Biochemist: Which surface does this antibody Fv cover on its target, the DUF2384 domain-containing protein from Acetobacteraceae?

The target sequence is MYPVTVAKVAAALGGTRTLGAVPSTVGELAEAVAHGLPRGVVREIAANAAPRGKEARQVVADLVVSPATLKRNERLSPSASERAERLARVVALAQQALGDADQARIWLNEPHSLLDGRQPIHVAATDLGARQVERILVNIEYGLPI

The starting Fv is VH: EVQLVESGGGLVQPGGSLRLSCAASEFTLSDYGMSWVRQAPGKGLEWVSVILYGDRTLYADSVKGRFTISRDNSKNTLYLQMNSLRAEDTGVYYCARAGIEDPPYWGQGTLVTVSS VL: DIQMTQSPSSLSASVGDRVTITCQASQDKVKFLNWYQQKPGKAPKLLIFDASNLQTGVPSRFSASGSGTDFTFTISSLQPEDIATYYCHQISRNTRTFGQGTRLEIK

Modelled complex:
């Protein structure tokens, strides 16, 4: 299940200003990830996902790529781009499910009982963890299945 | 073992009120979306209401303004306050828990009869 | 609310028959579509979720498909234990709606 539009994921990555040519399909997004996303997406994800403050934003940015690697390269590797897209998808889904960017940011950073007390943004750093977080967010939005 | 036990049904006159309860055990009620679904005798299922994360509530048009879903997390109990009852509200009322990674669970139901 | 029109309202078939039930939504706003089985005196049982996904433990003779406003549920080879009433159930962001049900009997 892909519960958010590519447009919402692209917005979480920084939209036109960061991406330039904004993907409109899953295939175009996948191609952009395989090519390597612009390094500016890391700042955009951190701004959307982290609590306020420079240190908190750096913790989230580090989930995508090391500061040294980020500084050296204008484009992320394909693997870092996959991590960026995954976090952006979770951010976009949280914003959709909770209806508010600030509430989404708070939720992503609070310990969650269904995640064994871990914070959703950190659980989402892996593919299986992101799937767990996405299922919880879909349940928040819809209460499925009933 | 997960259990949902409904209570509070009974006979009431039109215009009256009832409060249904659904006691939950073996899970934390606030972690799940919780619904009321009703079924009139010999008729089909009708969704009534759901309470979701952050106590966001939704209602069927047929009950909006008359019914209120709520929960008390300290008692792990779901409620349905039913006001201005009508004959068409007659039926068995089920409480149900949404599944996330588990299947959904349904209670056994409680009968509400609205009759002069 | 979104209306769900389920067809037929009742159906009589023989063991081994292919059975088809349809649901049509009044608006193209359905996010998730589920299928339930209810036997007399019992709570409903979820068979299929999100249009086509078989719930764990449900026999493979049950299947479903559809999108938009048109949804179909199929029993490939009817068994005696499949006597029940079947419901579609739509979930959208703001409402949920059951179809009126299809009562299935064995000839």
């Amino acid at each position: 299940m892909y519960p958010v539009t590519v447009a919402k994921v692209a917005a979480a990555l920084g939209g036109t200003r960061t991406l330039g040519a904004v993907p409109s399909t899953v295939g175009e997004l996948a191609e952009a990830v395989a090519h390597g996303l612009p390094r500016g997406v890391v700042r955009e994800i951190a701004a959307n996902a982290a609590p306020r403050g420079k240190e908190a934003r750096q913790v989230v940015a580090d989930l995508v790529v090391s500061p040294a690697t980020l500084k050296r390269n204008e484009r992320l590797s394909p693997s870092a781009s996959e991590r960026a897209e995954r976090l952006a998808r979770v951010v976009a889904l949280a914003q959709q499910a909770l209806g508010d960017a600030d509430q989404a940011r708070i939720w992503l950073n609070e310990p969650h009982s269904l995640l064994d007390g871990r914070q959703p943004i950190h659980v989402a750093a892996t593919d299986l963890g992101a799937r767990q977080v996405e299922r919880i967010l879909v349940n928040i939005e819809y209460g499925l299945p009933i | 073992e997960v259990q949902l036990v409904e209570s509070g049904g009974g006979l009431v006159q039109p215009g009256g009120s009832l409060r249904l309860s659904c006691a939950a055990s073996e899970f934390t009620l606030s972690d799940y979306g919780m619904s009321w679904v009703r079924q009139a005798p010999g008729k089909g299922l009708e969704w009534v209401s759901v309470i979701l994360y952050g106590d966001r509530t939704l209602y069927a048009d047929s009950v909006k303004g008359r019914f209120t879903i709520s929960r008390d997390n300290s008692k792990n109990t779901l409620y349905l306050q039913m006001n201005s009852l009508r004959a068409e509200d007659t039926g068995v009322y089920y409480c149900a828990r949404a599944g996330i990674e588990d299947p959904p669970y349904w209670g056994q139901g409680t009968l509400v009869t609205v009759s002069s | 609310d979104i209306q769900m029109t389920q067809s037929p309202s009742s159906l009589s078939a023989s063991v081994g028959d292919r059975v088809t039930i349809t649901c049509q939504a009044s608006q193209d706003k359905v996010k998730f579509l589920n299928w339930y089985q209810q036997k007399p005196g019992k709570a409903p049982k979820l068979l299929i979720f999100d249009a086509s996904n078989l719930q764990t433990g449900v026999p493979s003779r049950f299947s479903a498909s559809g999108s938009g406003t048109d949804f179909t549920f199929t029993i490939s080879s009817l068994q005696p234990e499949d006597i029940a009433t079947y419901y579609c159930h739509q979930i959208s962001r703001n409402t949920r709606t059951f179809g009126q049900g299809t009562r299935l009997e064995i000839k």

Structural biologist: Mainly the C-terminal end: a helix carrying Arg135 and Val138 through Tyr142, then a tail of Gly143, Leu144, Pro145 and Ile146. Binder residues are marked HC or LC, for heavy or light chain, and numbered sequentially along each; unmarked residues are the target's. All structures and binding effects here are computed estimates that experiments would have to confirm.

Biochemist: With the starting Fv as the baseline, take isoleucine in place of HC Leu52, alanine in place of HC Gly99 and methionine in place of LC Lys31.

Structural biologist: HC Leu52 grazes Ile140 through Gly143, HC Gly99 brushes Asn139, Leu144 and Pro145, and LC Lys31 rests on Tyr142. Predicted binding is greatly reduced. No reliable pose emerges, so no single replacement can be blamed.

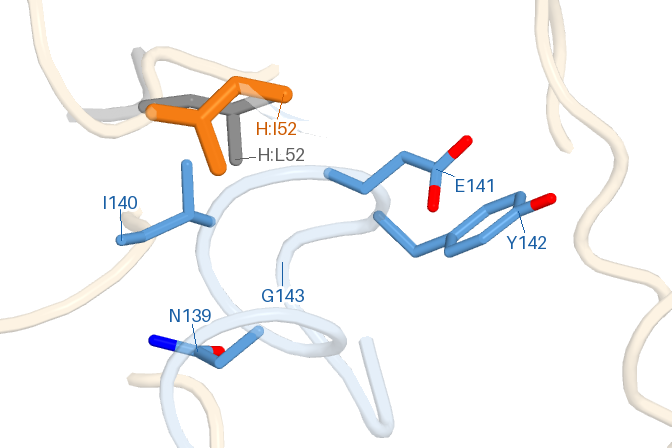
Isoleucine in place of HC Leu52 near Ile140 through Gly143, with the old side chain gray, the new one orange and target residues blue. Here and below, any dashes link polar atoms that lie close in one sampled model; the text follows the consensus of the predictions, so the two can differ.

Biochemist: What about valine in place of HC Asp31, leucine in place of HC Gly99 and valine in place of LC His89?

Structural biologist: HC Asp31 skims Ser113 and Asn139, HC Gly99 lies lightly against the tail, and LC His89 packs against Ile146. This mutant is expected to reduce affinity. HC Leu99 makes a backbone hydrogen bond with Leu144, but HC Val31 has no lasting contact and LC Val89 hardly reaches Ile146. Looser packing around that terminal residue may contribute.

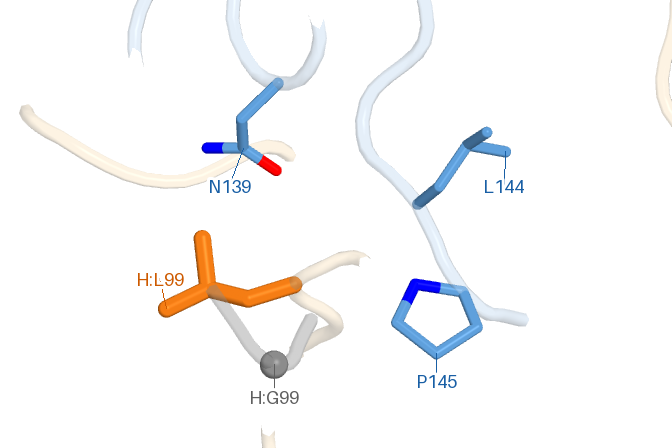
Leucine in place of HC Gly99, with Asn139, Leu144 and Pro145.

Biochemist: And histidine in place of HC Tyr53, proline in place of HC Gly99 and tyrosine in place of LC Arg93?

Structural biologist: Besides the glycine's light contacts, HC Tyr53 sits on Leu98, Trp107 and Ile140, and LC Arg93 forms a salt bridge with Glu141. By the model, the mutant is far less likely to bind. Its placement is uncertain, but tyrosine cannot keep the charge pair, and histidine offers less hydrophobic surface.

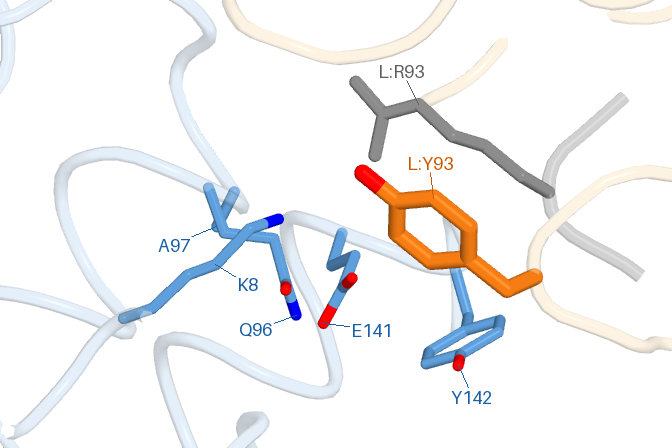
Tyrosine in place of LC Arg93, with target residues including Glu141 and Tyr142.

Biochemist: Suppose we have isoleucine in place of HC Ser35, arginine in place of HC Tyr53 and glutamine in place of HC Gly99.

Structural biologist: HC Ser35 lies against Ile146, HC Tyr53 covers that hydrophobic patch, and HC Gly99 borders the tail. The combination is predicted to impair binding severely, and gives no trustworthy complex. Crowding at Ile146 or a charge on a greasy surface could be responsible.

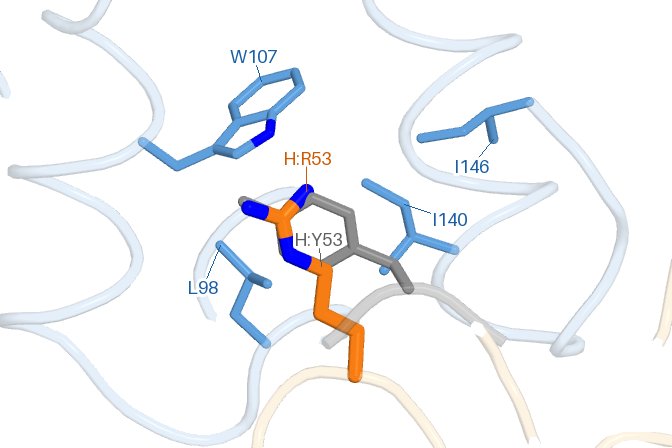
Arginine in place of HC Tyr53, with Leu98, Trp107, Ile140 and Ile146.

Biochemist: How about phenylalanine in place of HC Arg56, aspartate in place of HC Ile100 and valine in place of LC Phe32?

Structural biologist: HC Arg56 hydrogen-bonds to the Glu141 backbone, HC Ile100 leans on Asn139, and LC Phe32 nestles among Met1, Val138, Tyr142 and Leu144. These replacements are predicted to be very harmful together. With no dependable pose, I can only note that phenylalanine's side chain cannot donate that bond, and valine would fill less of the hydrophobic cluster.

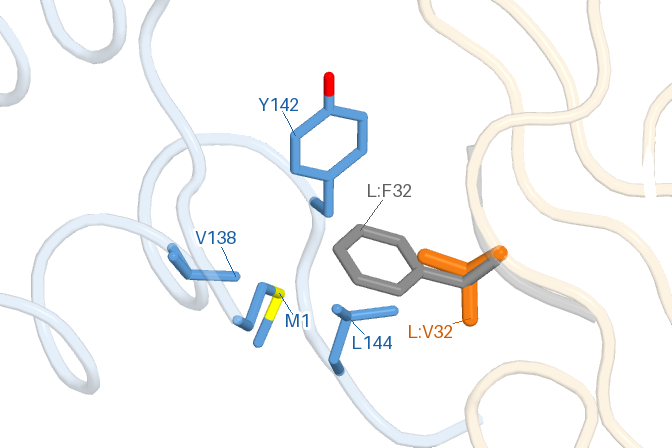
Valine in place of LC Phe32, laid onto the baseline's pose, with Met1, Val138, Tyr142 and Leu144.

Biochemist: What does isoleucine in place of HC Leu52 do alone?

Structural biologist: The leucine only grazes Ile140 through Gly143. Predicted binding is reduced, even though the isoleucine now packs against Ile140. The contacts don't explain the loss; perhaps branching next to the backbone suits this site poorly.

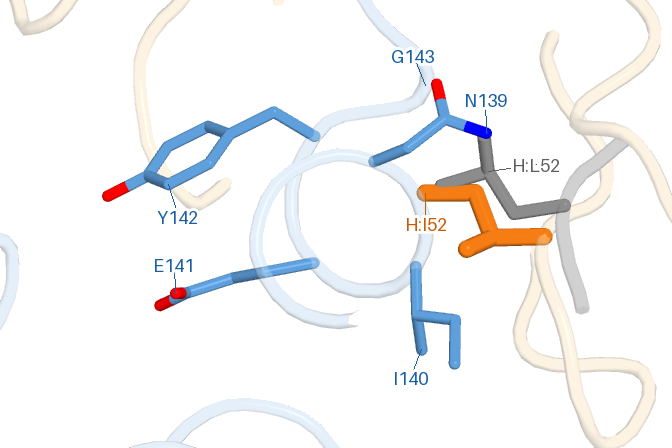
Isoleucine in place of HC Leu52, with Asn139 through Gly143.

Biochemist: And leucine in place of HC Gly33?

Structural biologist: That glycine has no consistent contact with the target. The replacement is expected to reduce affinity sharply, and the model finds no convincing arrangement. There is probably too little room for a side chain as large as leucine's.

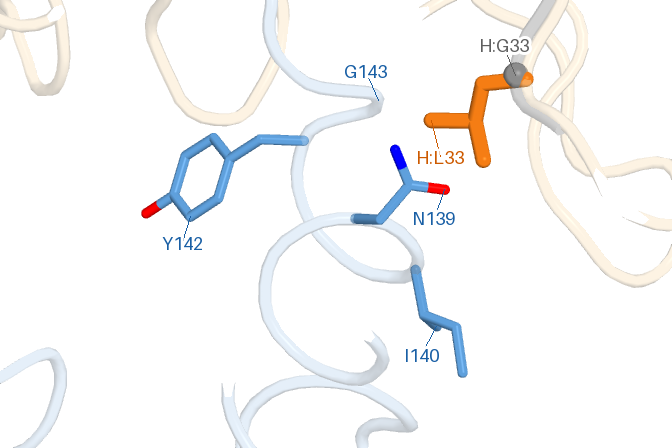
Leucine in place of HC Gly33, laid onto the baseline's pose, with Asn139, Ile140, Tyr142 and Gly143.

Biochemist: Consider tryptophan in place of HC Ala96, threonine in place of HC Ala98 and asparagine in place of HC Gly99.

Structural biologist: Both alanines touch Ile146, HC Ala98 also meets Gly143, and the glycine skirts the tail. The model makes this mutant much less likely to bind and cannot place it with confidence. Every replacement adds bulk, which plausibly crowds out the tail.

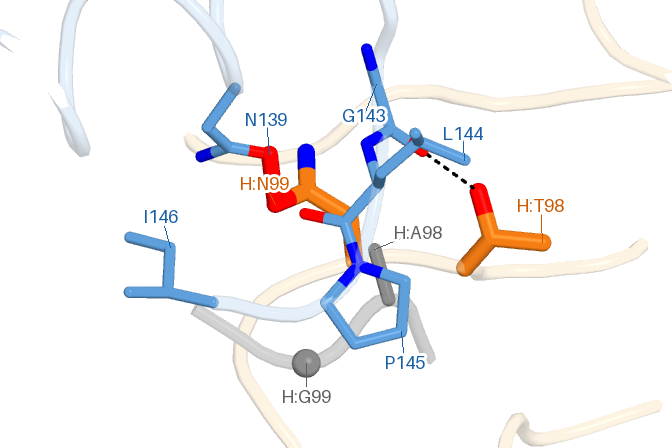
Threonine in place of HC Ala98 and asparagine in place of HC Gly99, with Asn139 and Gly143 through Ile146.

Biochemist: What of lysine in place of HC Leu52, glutamine in place of HC Arg97 and tyrosine in place of LC Phe32?

Structural biologist: HC Leu52 brushes the helix end, HC Arg97 just reaches Ile146, and LC Phe32 occupies its hydrophobic cluster. Predicted binding is heavily reduced, again without a credible pose. Burying a new charge or hydroxyl could be costly, but the effects cannot be separated.

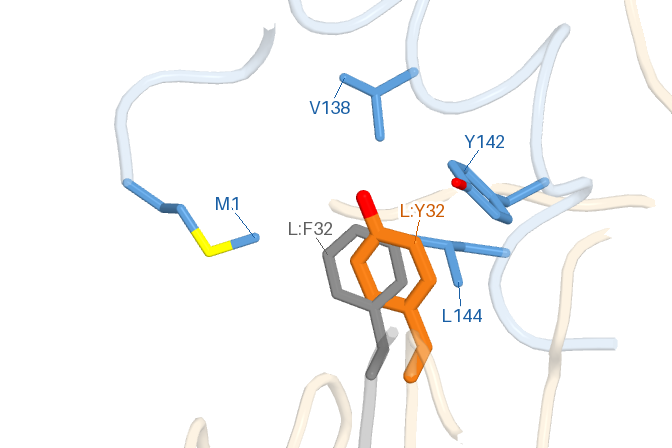
Tyrosine in place of LC Phe32, with Met1, Val138, Tyr142 and Leu144.

Biochemist: Now isoleucine in place of HC Ala98, serine in place of HC Pro104 and lysine in place of LC Asn94?

Structural biologist: HC Ala98 packs against Gly143 and Ile146, HC Pro104 skims Pro145 and Ile146, and LC Asn94 has no stable contact. The mutant is predicted to impair binding. The pose shifts, leaving HC Ile98 only grazing Leu144 and Pro145, and the serine and lysine without steady partners.

HC Tyr32 gains Pro145, HC Gly33 makes a backbone bond with Gly143, and HC Ile100 trades Asn139 for Leu144. However, LC His89 loses Ile146 and LC Ile91 loses Leu144. The added bulk may push the tail from its seat.

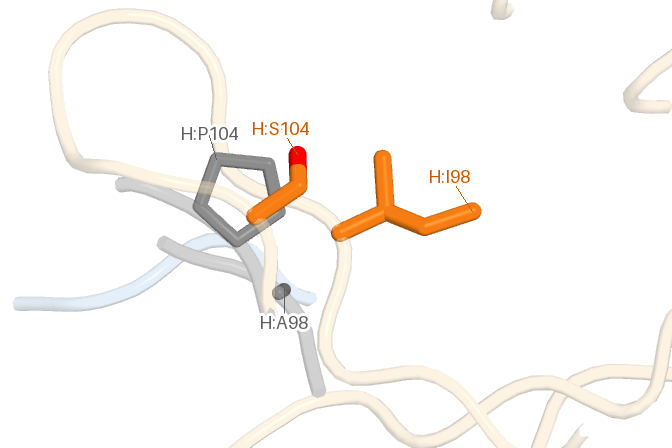
Isoleucine in place of HC Ala98 and serine in place of HC Pro104, with the old binder laid onto the new pose and no target residue close enough to draw.

Biochemist: Take alanine in place of HC Gly33, glycine in place of HC Ala98 and lysine in place of HC Pro103.

Structural biologist: Of those, only HC Ala98 has steady contacts, with Gly143 and Ile146. This combination is expected to enhance affinity and becomes the baseline. HC Ala33 now packs against Gly143, HC Gly98 lightly touches Leu144 through Ile146, and HC Lys103 makes no lasting contact. A methyl group seems to fit at HC 33 where leucine doesn't, perhaps helped by the space freed at HC 98, though no replacement is isolated.

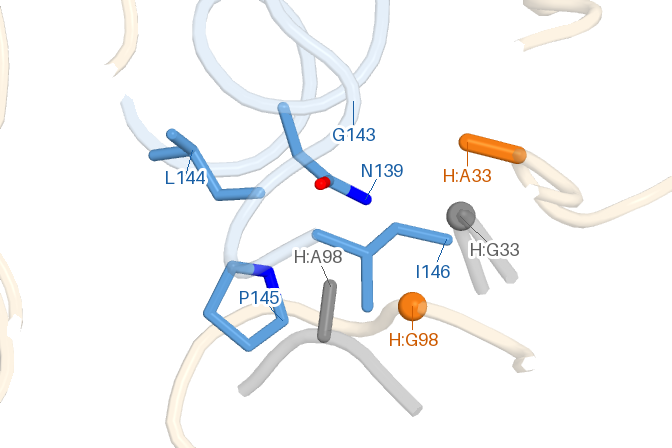
Glycine in place of HC Ala98 and alanine in place of HC Gly33, with Asn139 and Gly143 through Ile146.

Biochemist: On that baseline, what about lysine in place of LC Arg96?

Structural biologist: The arginine hydrogen-bonds to the backbones of Tyr142 and Ile146, and packs against Ile146. Predicted binding is essentially unchanged, so the baseline keeps arginine. Lysine retains only the Tyr142 bond. HC Asp31 gains Leu114, while HC Pro104 and LC Asn34 lose their contacts with Pro145, and LC Ile91 loses Ile146. A positive donor reaching Tyr142 may be enough here.

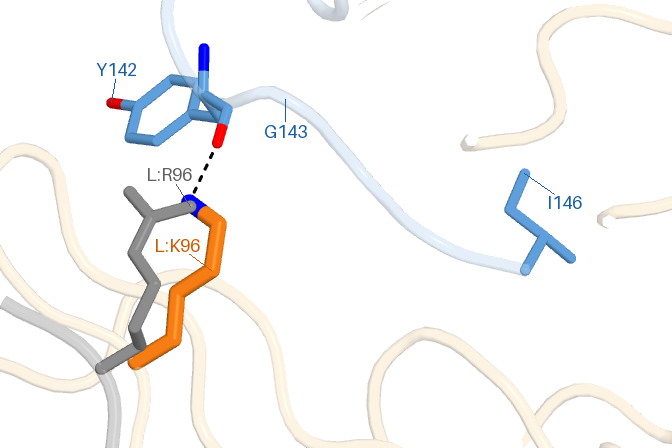
Lysine in place of LC Arg96, with Tyr142, Gly143 and Ile146.

Biochemist: And proline in place of HC Ile100?

Structural biologist: In this baseline the isoleucine rests on Arg135 and Asn139. Proline is predicted to improve binding, and is carried forward. It packs against Leu114 and Ile140, and its backbone hydrogen-bonds to Asn139. HC Glu101 also reaches Leu114, while HC Asp102 gains a salt bridge with Arg135 and a hydrogen bond to Asn139. The ring probably holds this loop in a shape that brings its neighbors onto the target.

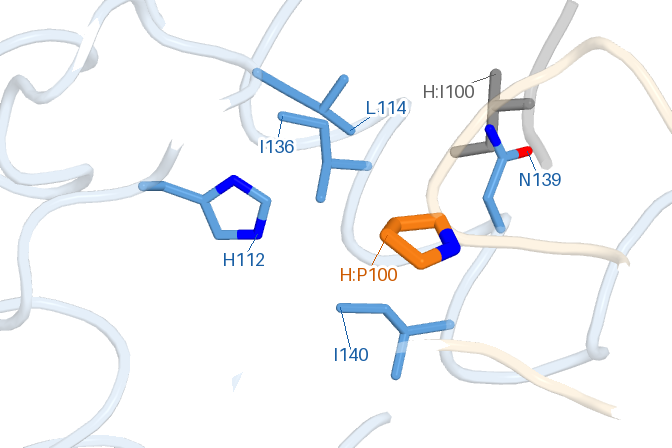
Proline in place of HC Ile100, with the old binder laid onto the new pose and target residues including Leu114, Asn139 and Ile140.

Biochemist: What happens with threonine in place of LC Lys31, isoleucine in place of LC Ala51 and arginine in place of LC Ser92?

Structural biologist: LC Lys31 lies on Tyr142, LC Ser92 grazes it, and LC Ala51 has no steady contact. The set is predicted to be helpful, and all of it joins the baseline. Each new residue behaves much like the old, but LC Arg93 now packs against Tyr142 too. A snugger fit around that ring may help, though the contacts don't say which replacement matters.

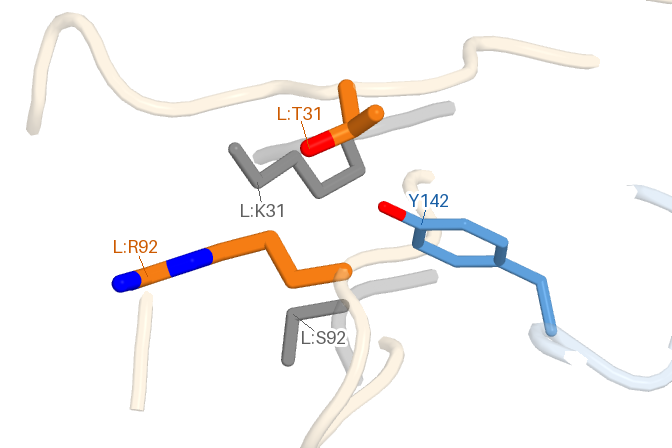
Threonine in place of LC Lys31 and arginine in place of LC Ser92, with Tyr142.

Biochemist: How does arginine in place of HC Gly99 fare?

Structural biologist: The glycine now shares a backbone hydrogen bond with Leu144. Predicted binding is drastically reduced. Arginine keeps that bond and packs against Leu114, and LC His89 gains a bond to the Pro145 backbone. But HC Pro100 loses Leu114, Ile140 and its hydrogen bond, merely resting on Asn139. A side chain here probably disturbs the loop, consistent with every mutant lacking this glycine faring worse in the model.

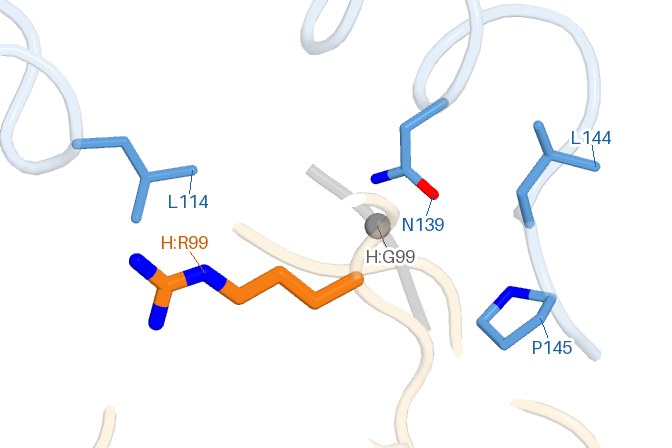
Arginine in place of HC Gly99, with the old binder laid onto the new pose, beside Leu114, Asn139, Leu144 and Pro145.

Biochemist: And asparagine in place of HC Gly99, serine in place of LC Arg92 and tyrosine in place of LC Arg96?

Structural biologist: HC Gly99 bonds with Leu144, LC Arg92 brushes Tyr142, and LC Arg96 holds Tyr142 and Ile146. This mutant is expected to reduce affinity greatly. HC Asn99 loses the bond and only skims Pro145, LC Ser92 still brushes Tyr142, and LC Tyr96 bonds to the Tyr142 and Gly143 backbones but releases Ile146.

HC Asp31 gains a bond to Ser113, and HC Pro104 and HC Trp106 pick up Ile146. Yet HC Pro100 again loses its packing and hydrogen bond, so the same loop disturbance may be involved.

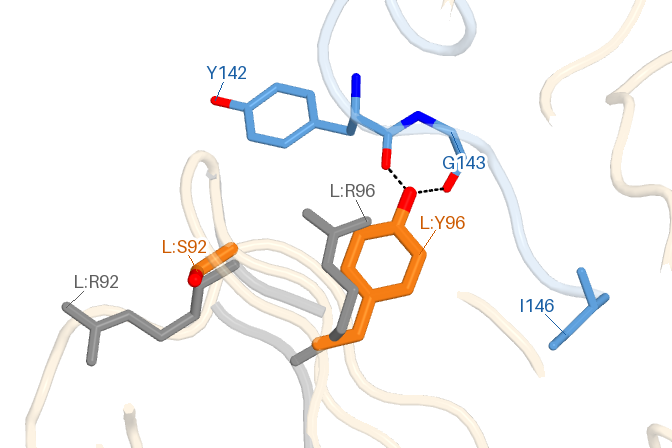
Tyrosine in place of LC Arg96 and serine in place of LC Arg92, with Tyr142, Gly143 and Ile146.

Biochemist: Which design comes out best overall?

Structural biologist: The baseline carrying HC Ala33, Gly98, Pro100 and Lys103 with LC Thr31, Ile51 and Arg92. Its predicted binding is much improved over the start, with a confidently modelled interface.

Its sequence is VH: EVQLVESGGGLVQPGGSLRLSCAASEFTLSDYAMSWVRQAPGKGLEWVSVILYGDRTLYADSVKGRFTISRDNSKNTLYLQMNSLRAEDTGVYYCARGGPEDKPYWGQGTLVTVSS VL: DIQMTQSPSSLSASVGDRVTITCQASQDKVTFLNWYQQKPGKAPKLLIFDISNLQTGVPSRFSASGSGTDFTFTISSLQPEDIATYYCHQIRRNTRTFGQGTRLEIK

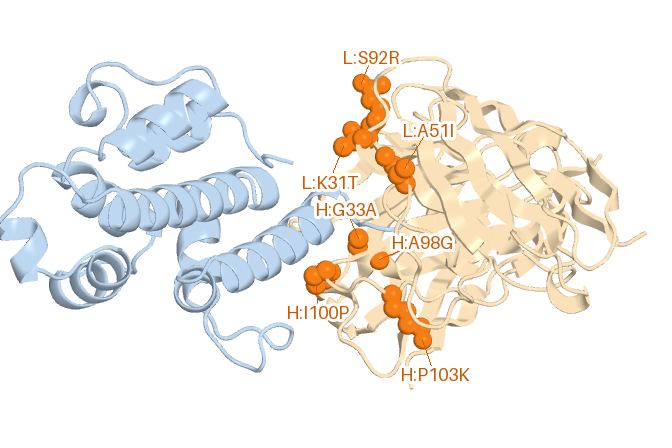
The whole final complex, with the target pale blue, the binder pale orange and side chains that differ from the start as orange spheres.

Biochemist: So what does this target want from a binder?

Structural biologist: The predictions favor a close fit around its tail. Small residues at HC 33, 35, 96 and 98 leave room for Gly143 through Ile146, while LC His89 and Ile91 pack against Ile146. HC Gly99 and LC Asn34, Tyr36 and Arg96 hydrogen-bond to the exposed backbone, with lysine tolerated at LC 96.

Along the helix, they favor proline at HC 100 against Leu114 and Ile140, and keep the aromatic HC Tyr53 on Leu98 and Ile140, and LC Phe32 on Val138, Tyr142 and Leu144. HC Asp102 and LC Arg93 complement the charges of Arg135 and Glu141, and HC Arg56 bonds to the Glu141 backbone.

They argue against any side chain at HC 99, leucine at HC 33 and isoleucine at HC 52. Less certainly, since those replacements come in groups, they disfavor added bulk around Ile146 and the loss of the aromatic or charged partners.